User: The target is a DUF2442 domain-containing protein from unclassified Hydrogenophaga.

Target sequence: MLMDAENMVLERPSTALPDFPDSQYRVSVWFERDRKNITLESPTGEEIACLWDDEVDEAIEDGFLERPRHPRPSAADWKPKVLAFARSKSLIA

Starting minibinder: MSEEERIRKLYEQLLKDEEAAKKLAEKIESEFIKKEILQLIGFAEDVIEPYKEFESGKMSEEEMLDWLEHFEKVQAETVQEVKEYEALLNQ

Predicted starting complex, target first:
């Protein structure tokens, strides 16, 4: 996922956890060569979580994410698990 | 149509769709954005080796179809992400 770099989110939002229908969250998955990224965004454009490289591998080893059967996982397949992971870390409601 | 012929057509369609997407992406004026998008689009290469294994008989039709259906899904997701990025730039 590419984001507008001039997005107004320069500081963490305050204390309330994002609480949107699951369908409104955006999960992007980028696996390329030696880099892995998973990003979770709210429908308002706020970046809720961003996992890179070893963080992605650790989530897979810990069982939060599925071990991929192909070089690139589908974001749609992983979205439910990413949301469950975010809830387990109190990043969303 | 035989499953082998269907598999070959699916593989060829993936390659054609990727080339078409790359040609559209080359029209992007920003070199930075173009580079990012071209990297996203370049996933047909992930199926070249599996397809060679299928042709040589090392991979079953069922397994090859799993690869092709998976990457058709991934390709559609990538195209949707590119479209959403373009929409954000117009805001």
């Amino acid at each position: 996922m590419l984001m507008d770099a001039e997005n107004m989110v320069l500081e963490r939002p305050s204390t309330a956890l994002p609480d949107f229908p699951d369908s409104q969250y955006r999960v992007s998955v980028w696996f390329e060569r030696d880099r892995k990224n998973i990003t979770l965004e709210s429908p308002t454009g706020e970046e809720i979580a961003c996992l890179w490289d070893d963080e992605v591998d650790e989530a897979i080893e810990d069982g939060f994410l599925e071990r991929p059967r192909h070089p690139r996982p589908s974001a749609a397949d992983w979205k439910p698990k990413v949301l469950a992971f975010a809830r387990s870390k109190s990043l969303i409601a | 149509m035989s499953e082998e012929e269907r598999i070959r057509k699916l593989y060829e369609q993936l390659l054609k769709d990727e080339e078409a997407a790359k040609k559209l992406a080359e029209k992007i004026e920003s070199e930075f954005i173009k580079k990012e998008i071209l990297q996203l689009i370049g996933f047909a290469e992930d199926v070249i080796e599996p397809y060679k294994e299928f042709e040589s008989g090392k991979m079953s039709e069922e397994e090859m179809l799993d690869w092709l259906e998976h990457f058709e899904k991934v390709q559609a997701e990538t195209v949707q992400e590119v479209k959403e990025y373009e929409a954000l730039l117009n805001q």

Reply: Every structure and binding effect here is a prediction from modeling, not a measurement.

User: Suppose the starting binder, our incumbent, acquires H70->D and Y85->R. Which way would binding move?

Reply: Sharply downward, by prediction. Both sit in binder helix 3. H70 packs against target H70, P73 and S74 and hydrogen-bonds to the R72 backbone, while Y85 has no steady contact. The variant finds no reliable pose. Disturbing position 70 is the likelier cause, though the mutations are not separated.

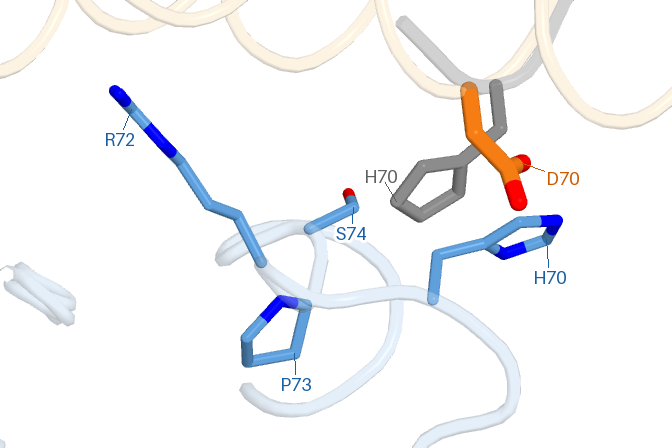
H70->D overlaid on the earlier pose near target H70, R72, P73 and S74, with the old side chain gray, the new one orange and the target blue. Here and below, any dashes link polar atoms that lie close in one sampled model; some don't hold up in repeat predictions, and the text doesn't count them.

User: Should I expect E36->A to leave binding intact, or change it?

Reply: Expect a change for the worse. Binder E36, in helix 2, has no consistent target contact, yet with alanine the model cannot place the binder confidently. The contacts do not explain this.

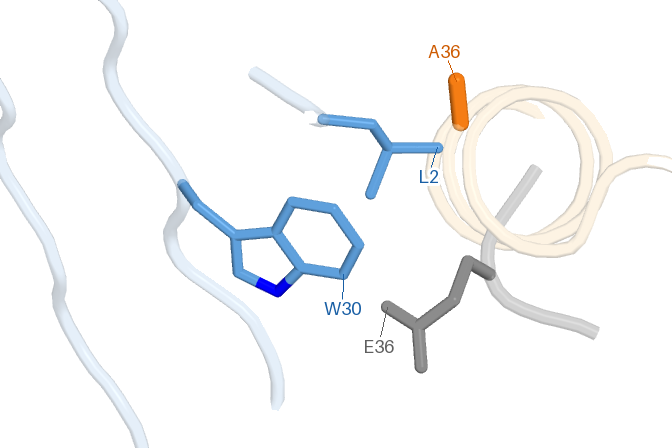
E36->A overlaid on the earlier pose near target L2 and W30.

User: Does binding get worse or better with D46->Q and Y85->I?

Reply: Neither, the model suggests. D46, in binder helix 2, rests on target P71 and forms a salt bridge with R72. Neutral glutamine only grazes them, and binder G42 loses its backbone hydrogen bond to R72. Position 85 still has no steady partner. The salt bridge therefore seems dispensable.

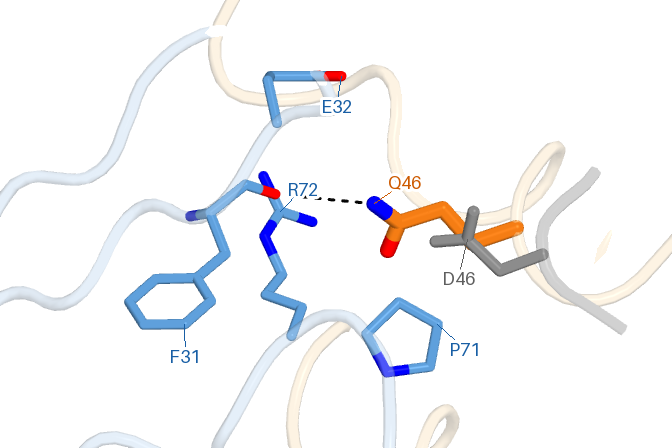
D46->Q with target F31, E32, P71 and R72.

User: I only have budget for variants that improve binding. Does E84->Y with Y85->M qualify?

Reply: It qualifies; predicted binding goes up, and this becomes the incumbent. Late in binder helix 3, E84 only brushes target R26. Tyrosine packs against R26 and hydrogen-bonds to target E41, a natural use of its ring and hydroxyl. M85 makes no steady contact, which points toward Y84, although this pair alone cannot assign credit.

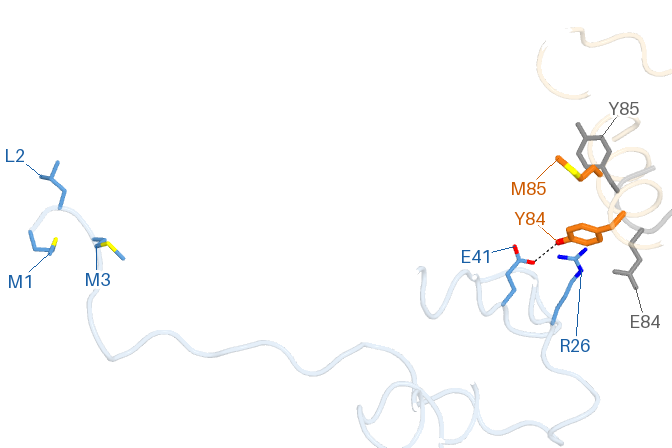
E84->Y and Y85->M with target M1, L2, M3, R26 and E41.

User: Is F43->M with V74->R tolerated without loss of affinity?

Reply: No, much of the predicted affinity is lost. F43, in binder helix 2, lies against target R72, and V74, in helix 3, against target S74. No dependable pose remains. A long, positive side chain near target R72 could crowd or repel it, but either mutation may be responsible.

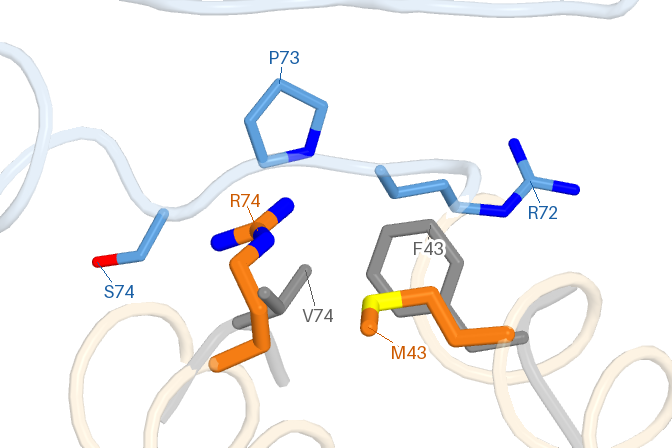
V74->R and F43->M with target R72, P73 and S74.

User: Tell me what P50->A with H70->N does to affinity.

Reply: It raises predicted affinity, giving a new incumbent. Position 50, in binder helix 2, has no steady contact either way. N70 keeps histidine's packing on target H70 and P73 and its hydrogen bond to the R72 backbone, and adds one to the S74 backbone. Binder F43 gains contact with target P71, while binder L40 loses its contacts with W30 and R72, and D46 its salt bridge. The short amide plausibly suits this loop's backbone, but replacing a helix-breaking proline may also help.

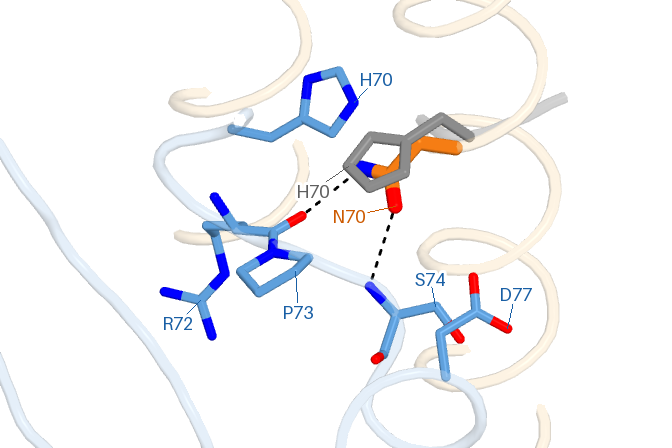
H70->N with target H70, R72, P73, S74 and D77.

User: If the incumbent acquires M85->Y, which direction would binding move?

Reply: Probably nowhere; the prediction stays about flat, so M85 stays. Neither residue holds a target contact from this helix 3 position. Since restoring tyrosine costs little, the earlier gain most likely comes from binder Y84.

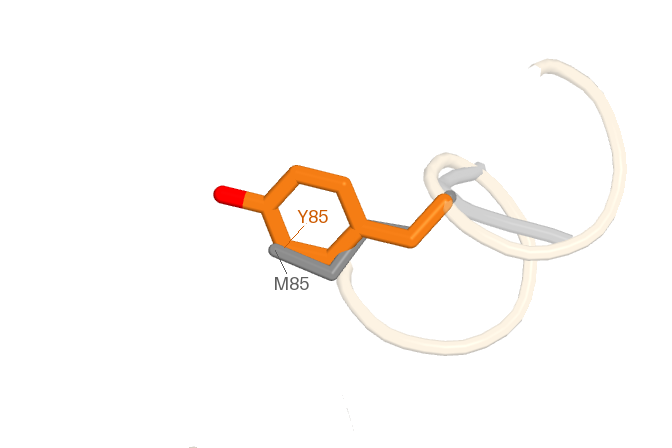
M85->Y, with no target residue close enough to draw.

User: Should I expect E77->K to preserve binding, or change it?

Reply: Expect it to become much worse. E77, in binder helix 3, packs on target S74 and A75 and hydrogen-bonds to S74 and the backbone of A75 and A76, where a target helix begins. A carboxylate suits the exposed backbone NH groups at a helix start. Lysine cannot accept those bonds, which may be why no credible pose emerges.

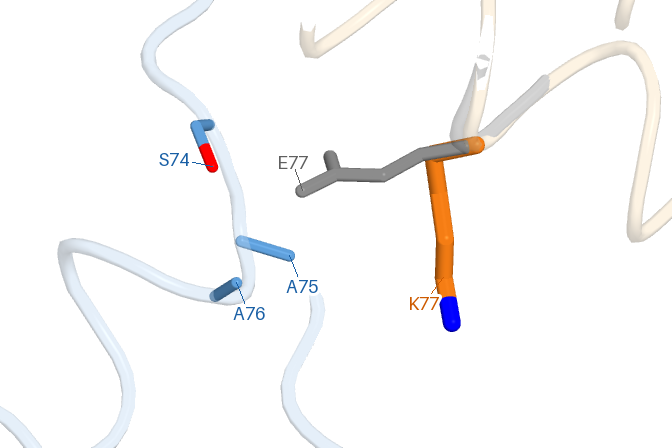
E77->K overlaid on the earlier pose near target S74, A75 and A76.

User: Is binding worse or better with D66->S?

Reply: Far worse, in the model. D66, in binder helix 3, forms a salt bridge with target R69 and a hydrogen bond with target H70. Serine keeps only the hydrogen bond, so the charge pairing appears to matter greatly.

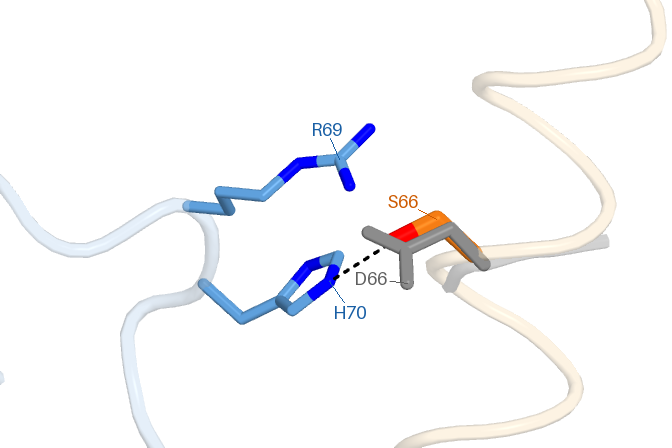
D66->S with target R69 and H70.

User: My budget covers only improvements. Does N70->Q qualify?

Reply: It doesn't; predicted binding falls steeply. Glutamine still reaches target H70 and the R72 backbone, but loses P73 and the bond to the S74 backbone. Binder F43 leaves target P71, and new contacts from binder K35 and Q39 to target W30 do not compensate. The extra methylene probably puts the amide out of register with the loop.

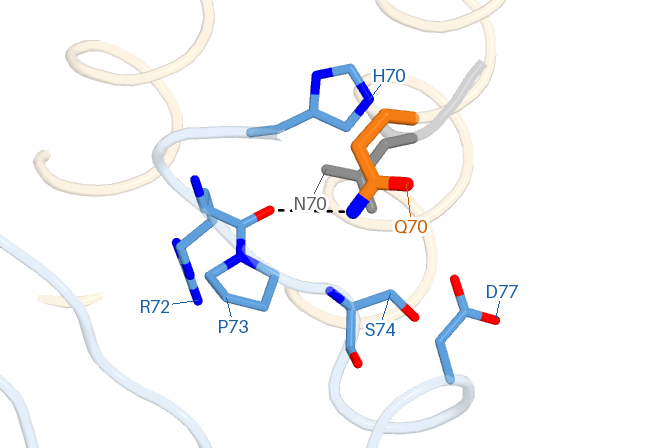
N70->Q with target H70, R72, P73, S74 and D77.

User: Is D46->E with E77->M tolerated without loss of affinity?

Reply: No, a large loss is predicted. Binder D46 rests on target P71 and E77 bonds to the start of the target helix, whereas the variant has no trustworthy pose. Methionine lacks the carboxylate, as lysine does, so position 77 is the stronger suspect, though E46 may contribute.

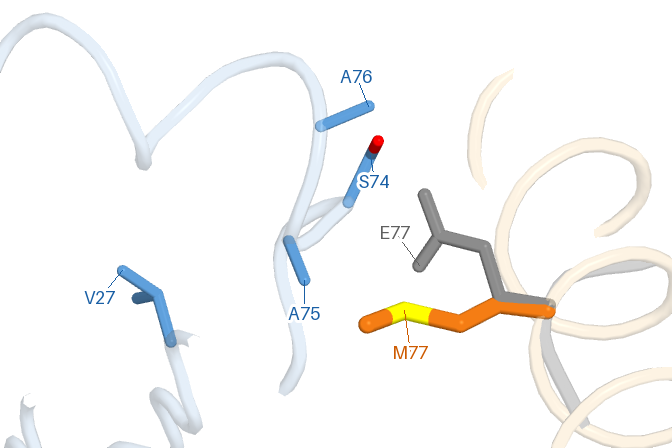
E77->M overlaid on the earlier pose near target V27, S74, A75 and A76.

User: Tell me what F43->D does to affinity.

Reply: It raises it in the model, and the variant becomes the incumbent. Binder F43 packs on target H70, P71 and R72. Aspartate keeps only the R72 contact but adds a salt bridge to it. That pairing apparently outweighs both the lost packing and the nearby negative charge of target E32.

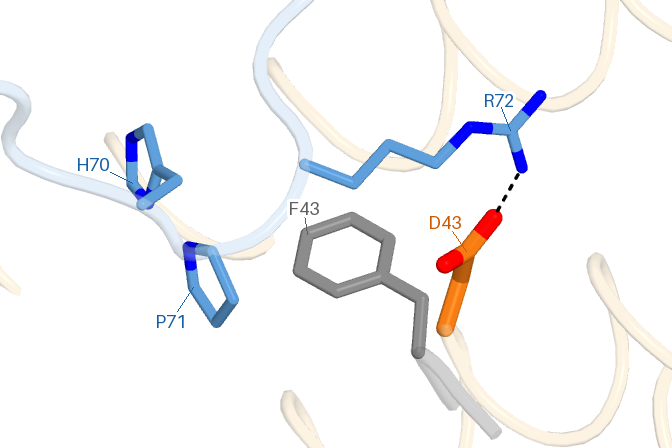
F43->D with target H70, P71 and R72.

User: If the incumbent takes on V74->L, where would binding go?

Reply: Far downward, by prediction. Binder V74 only skims target R72, P73 and S74. Leucine presses on R72 and S74, and binder D43 loses its packing on R72. The larger side chain may disturb how that arginine sits, so more contact need not mean a better fit.

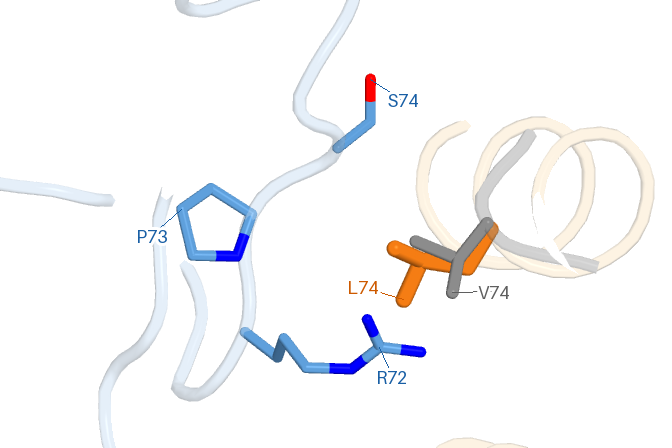
V74->L with target R72, P73 and S74.

User: Should I expect N70->F to leave binding as it is?

Reply: No, expect a large drop. Phenylalanine packs on target H70 and R72 but gives up P73 and the backbone hydrogen bonds. Binder K35 and Q39 gain packing on target W30, and binder V74 on S74, without making up the loss. This position seems to need a hydrogen-bonding side chain.

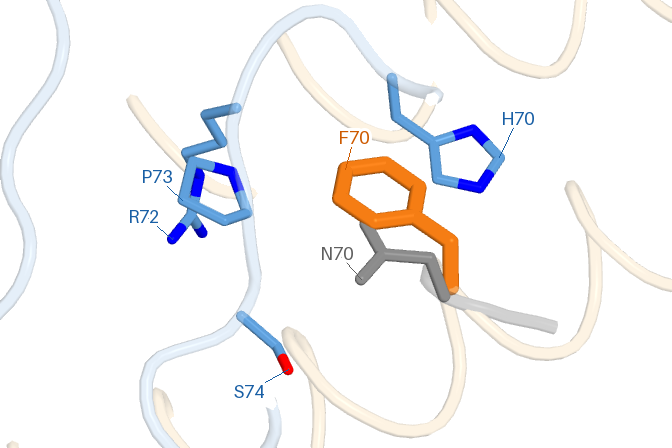
N70->F with target H70, R72, P73 and S74.

User: Does binding get worse or better with D43->Y?

Reply: Much worse, the model says. Tyrosine packs on target P71 and R72 and removes the like-charge pairing with E32, but forfeits the R72 salt bridge. Together with phenylalanine, this suggests binder position 43 gains more from negative charge than from a ring.

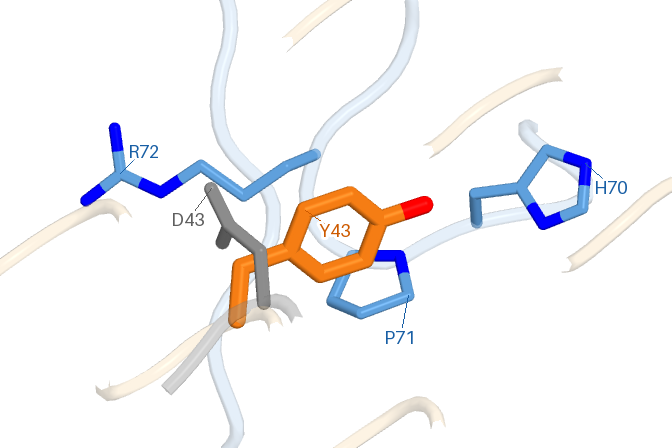
D43->Y with target H70, P71 and R72.

User: I can only afford variants that improve binding. Does D46->W with T78->W qualify?

Reply: It doesn't; computed binding drops heavily. Binder D46 lies on target P71, and T78, in binder helix 3, just reaches target R72. With both tryptophans, the pose is uncertain. Their bulk may crowd the loop, but neither can be blamed alone.

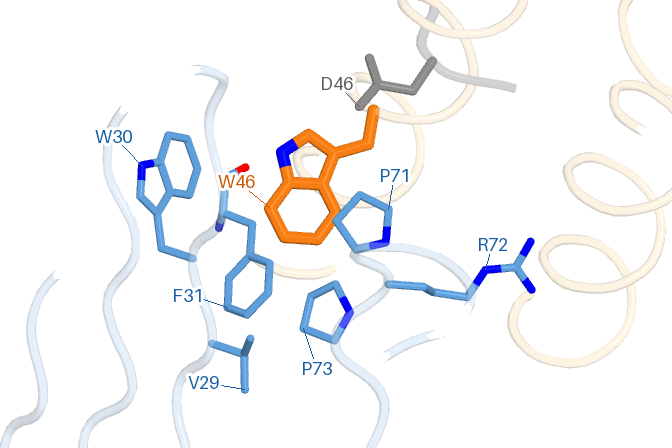
D46->W overlaid near target V29, W30, F31, P71, R72 and P73.

User: Is D46->I with N70->Y tolerated without loss of affinity?

Reply: No, predicted affinity falls a long way. The mutations replace binder D46, on target P71, and N70, with its bonds to the loop backbone, and no convincing pose results. Tyrosine probably fits poorly, as phenylalanine does, while isoleucine's share is unknown.

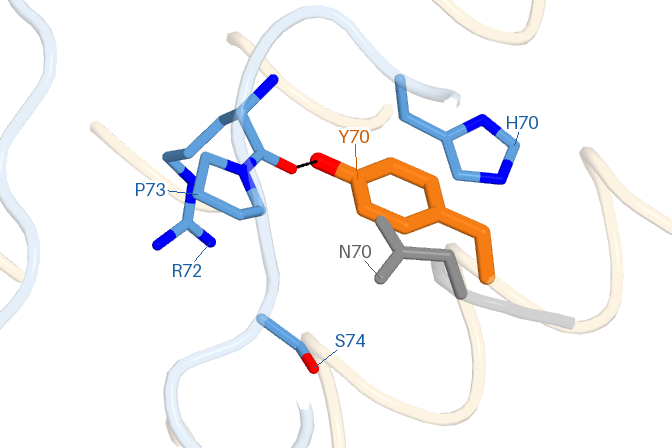
N70->Y overlaid near target H70, R72, P73 and S74.

User: Which design is best overall?

Reply: The incumbent carrying F43->D, P50->A, H70->N, E84->Y and Y85->M. It is predicted to bind far better than the start, with a confidently modeled interface.

Final sequence: MSEEERIRKLYEQLLKDEEAAKKLAEKIESEFIKKEILQLIGDAEDVIEAYKEFESGKMSEEEMLDWLENFEKVQAETVQEVKYMEALLNQ

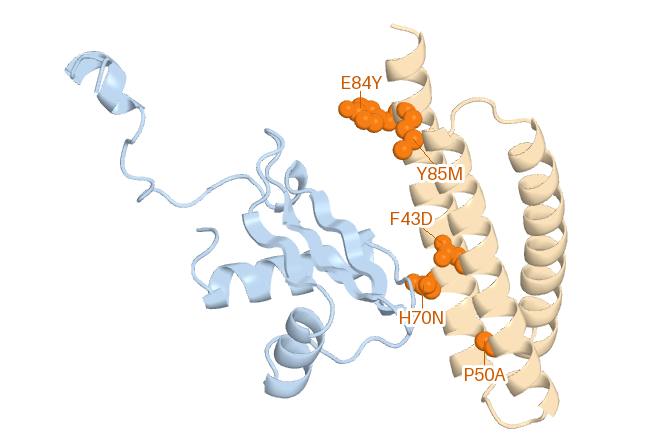
The final complex, with the target pale blue, the binder pale orange and the side chains that differ from the start as orange spheres.

User: What does this target want from a binder?

Reply: The predictions favor a close, polar fit to the target loop from R69 to S74 and the helix start after it. They favor acidic binder residues at 66 for target R69, at 43 for R72, and at 77 for S74 and the backbone of A75 and A76. Binder position 70 does best with asparagine, bonding to the backbone of R72 and S74, and 74 with compact valine.

Binder Q39 on target R72, D46 on P71, W67 on H70 and P71, and K73 paired with D77 complete the interface, though of these only D46 is varied. Binder Y84 appears helpful, but its contacts are not steady in the final model. Position 85 accepts methionine or tyrosine alike.

The predictions argue against removing the acids at binder 43, 66 or 77, putting glutamine or a large aromatic ring at 70, enlarging 74, or trimming E36 to alanine.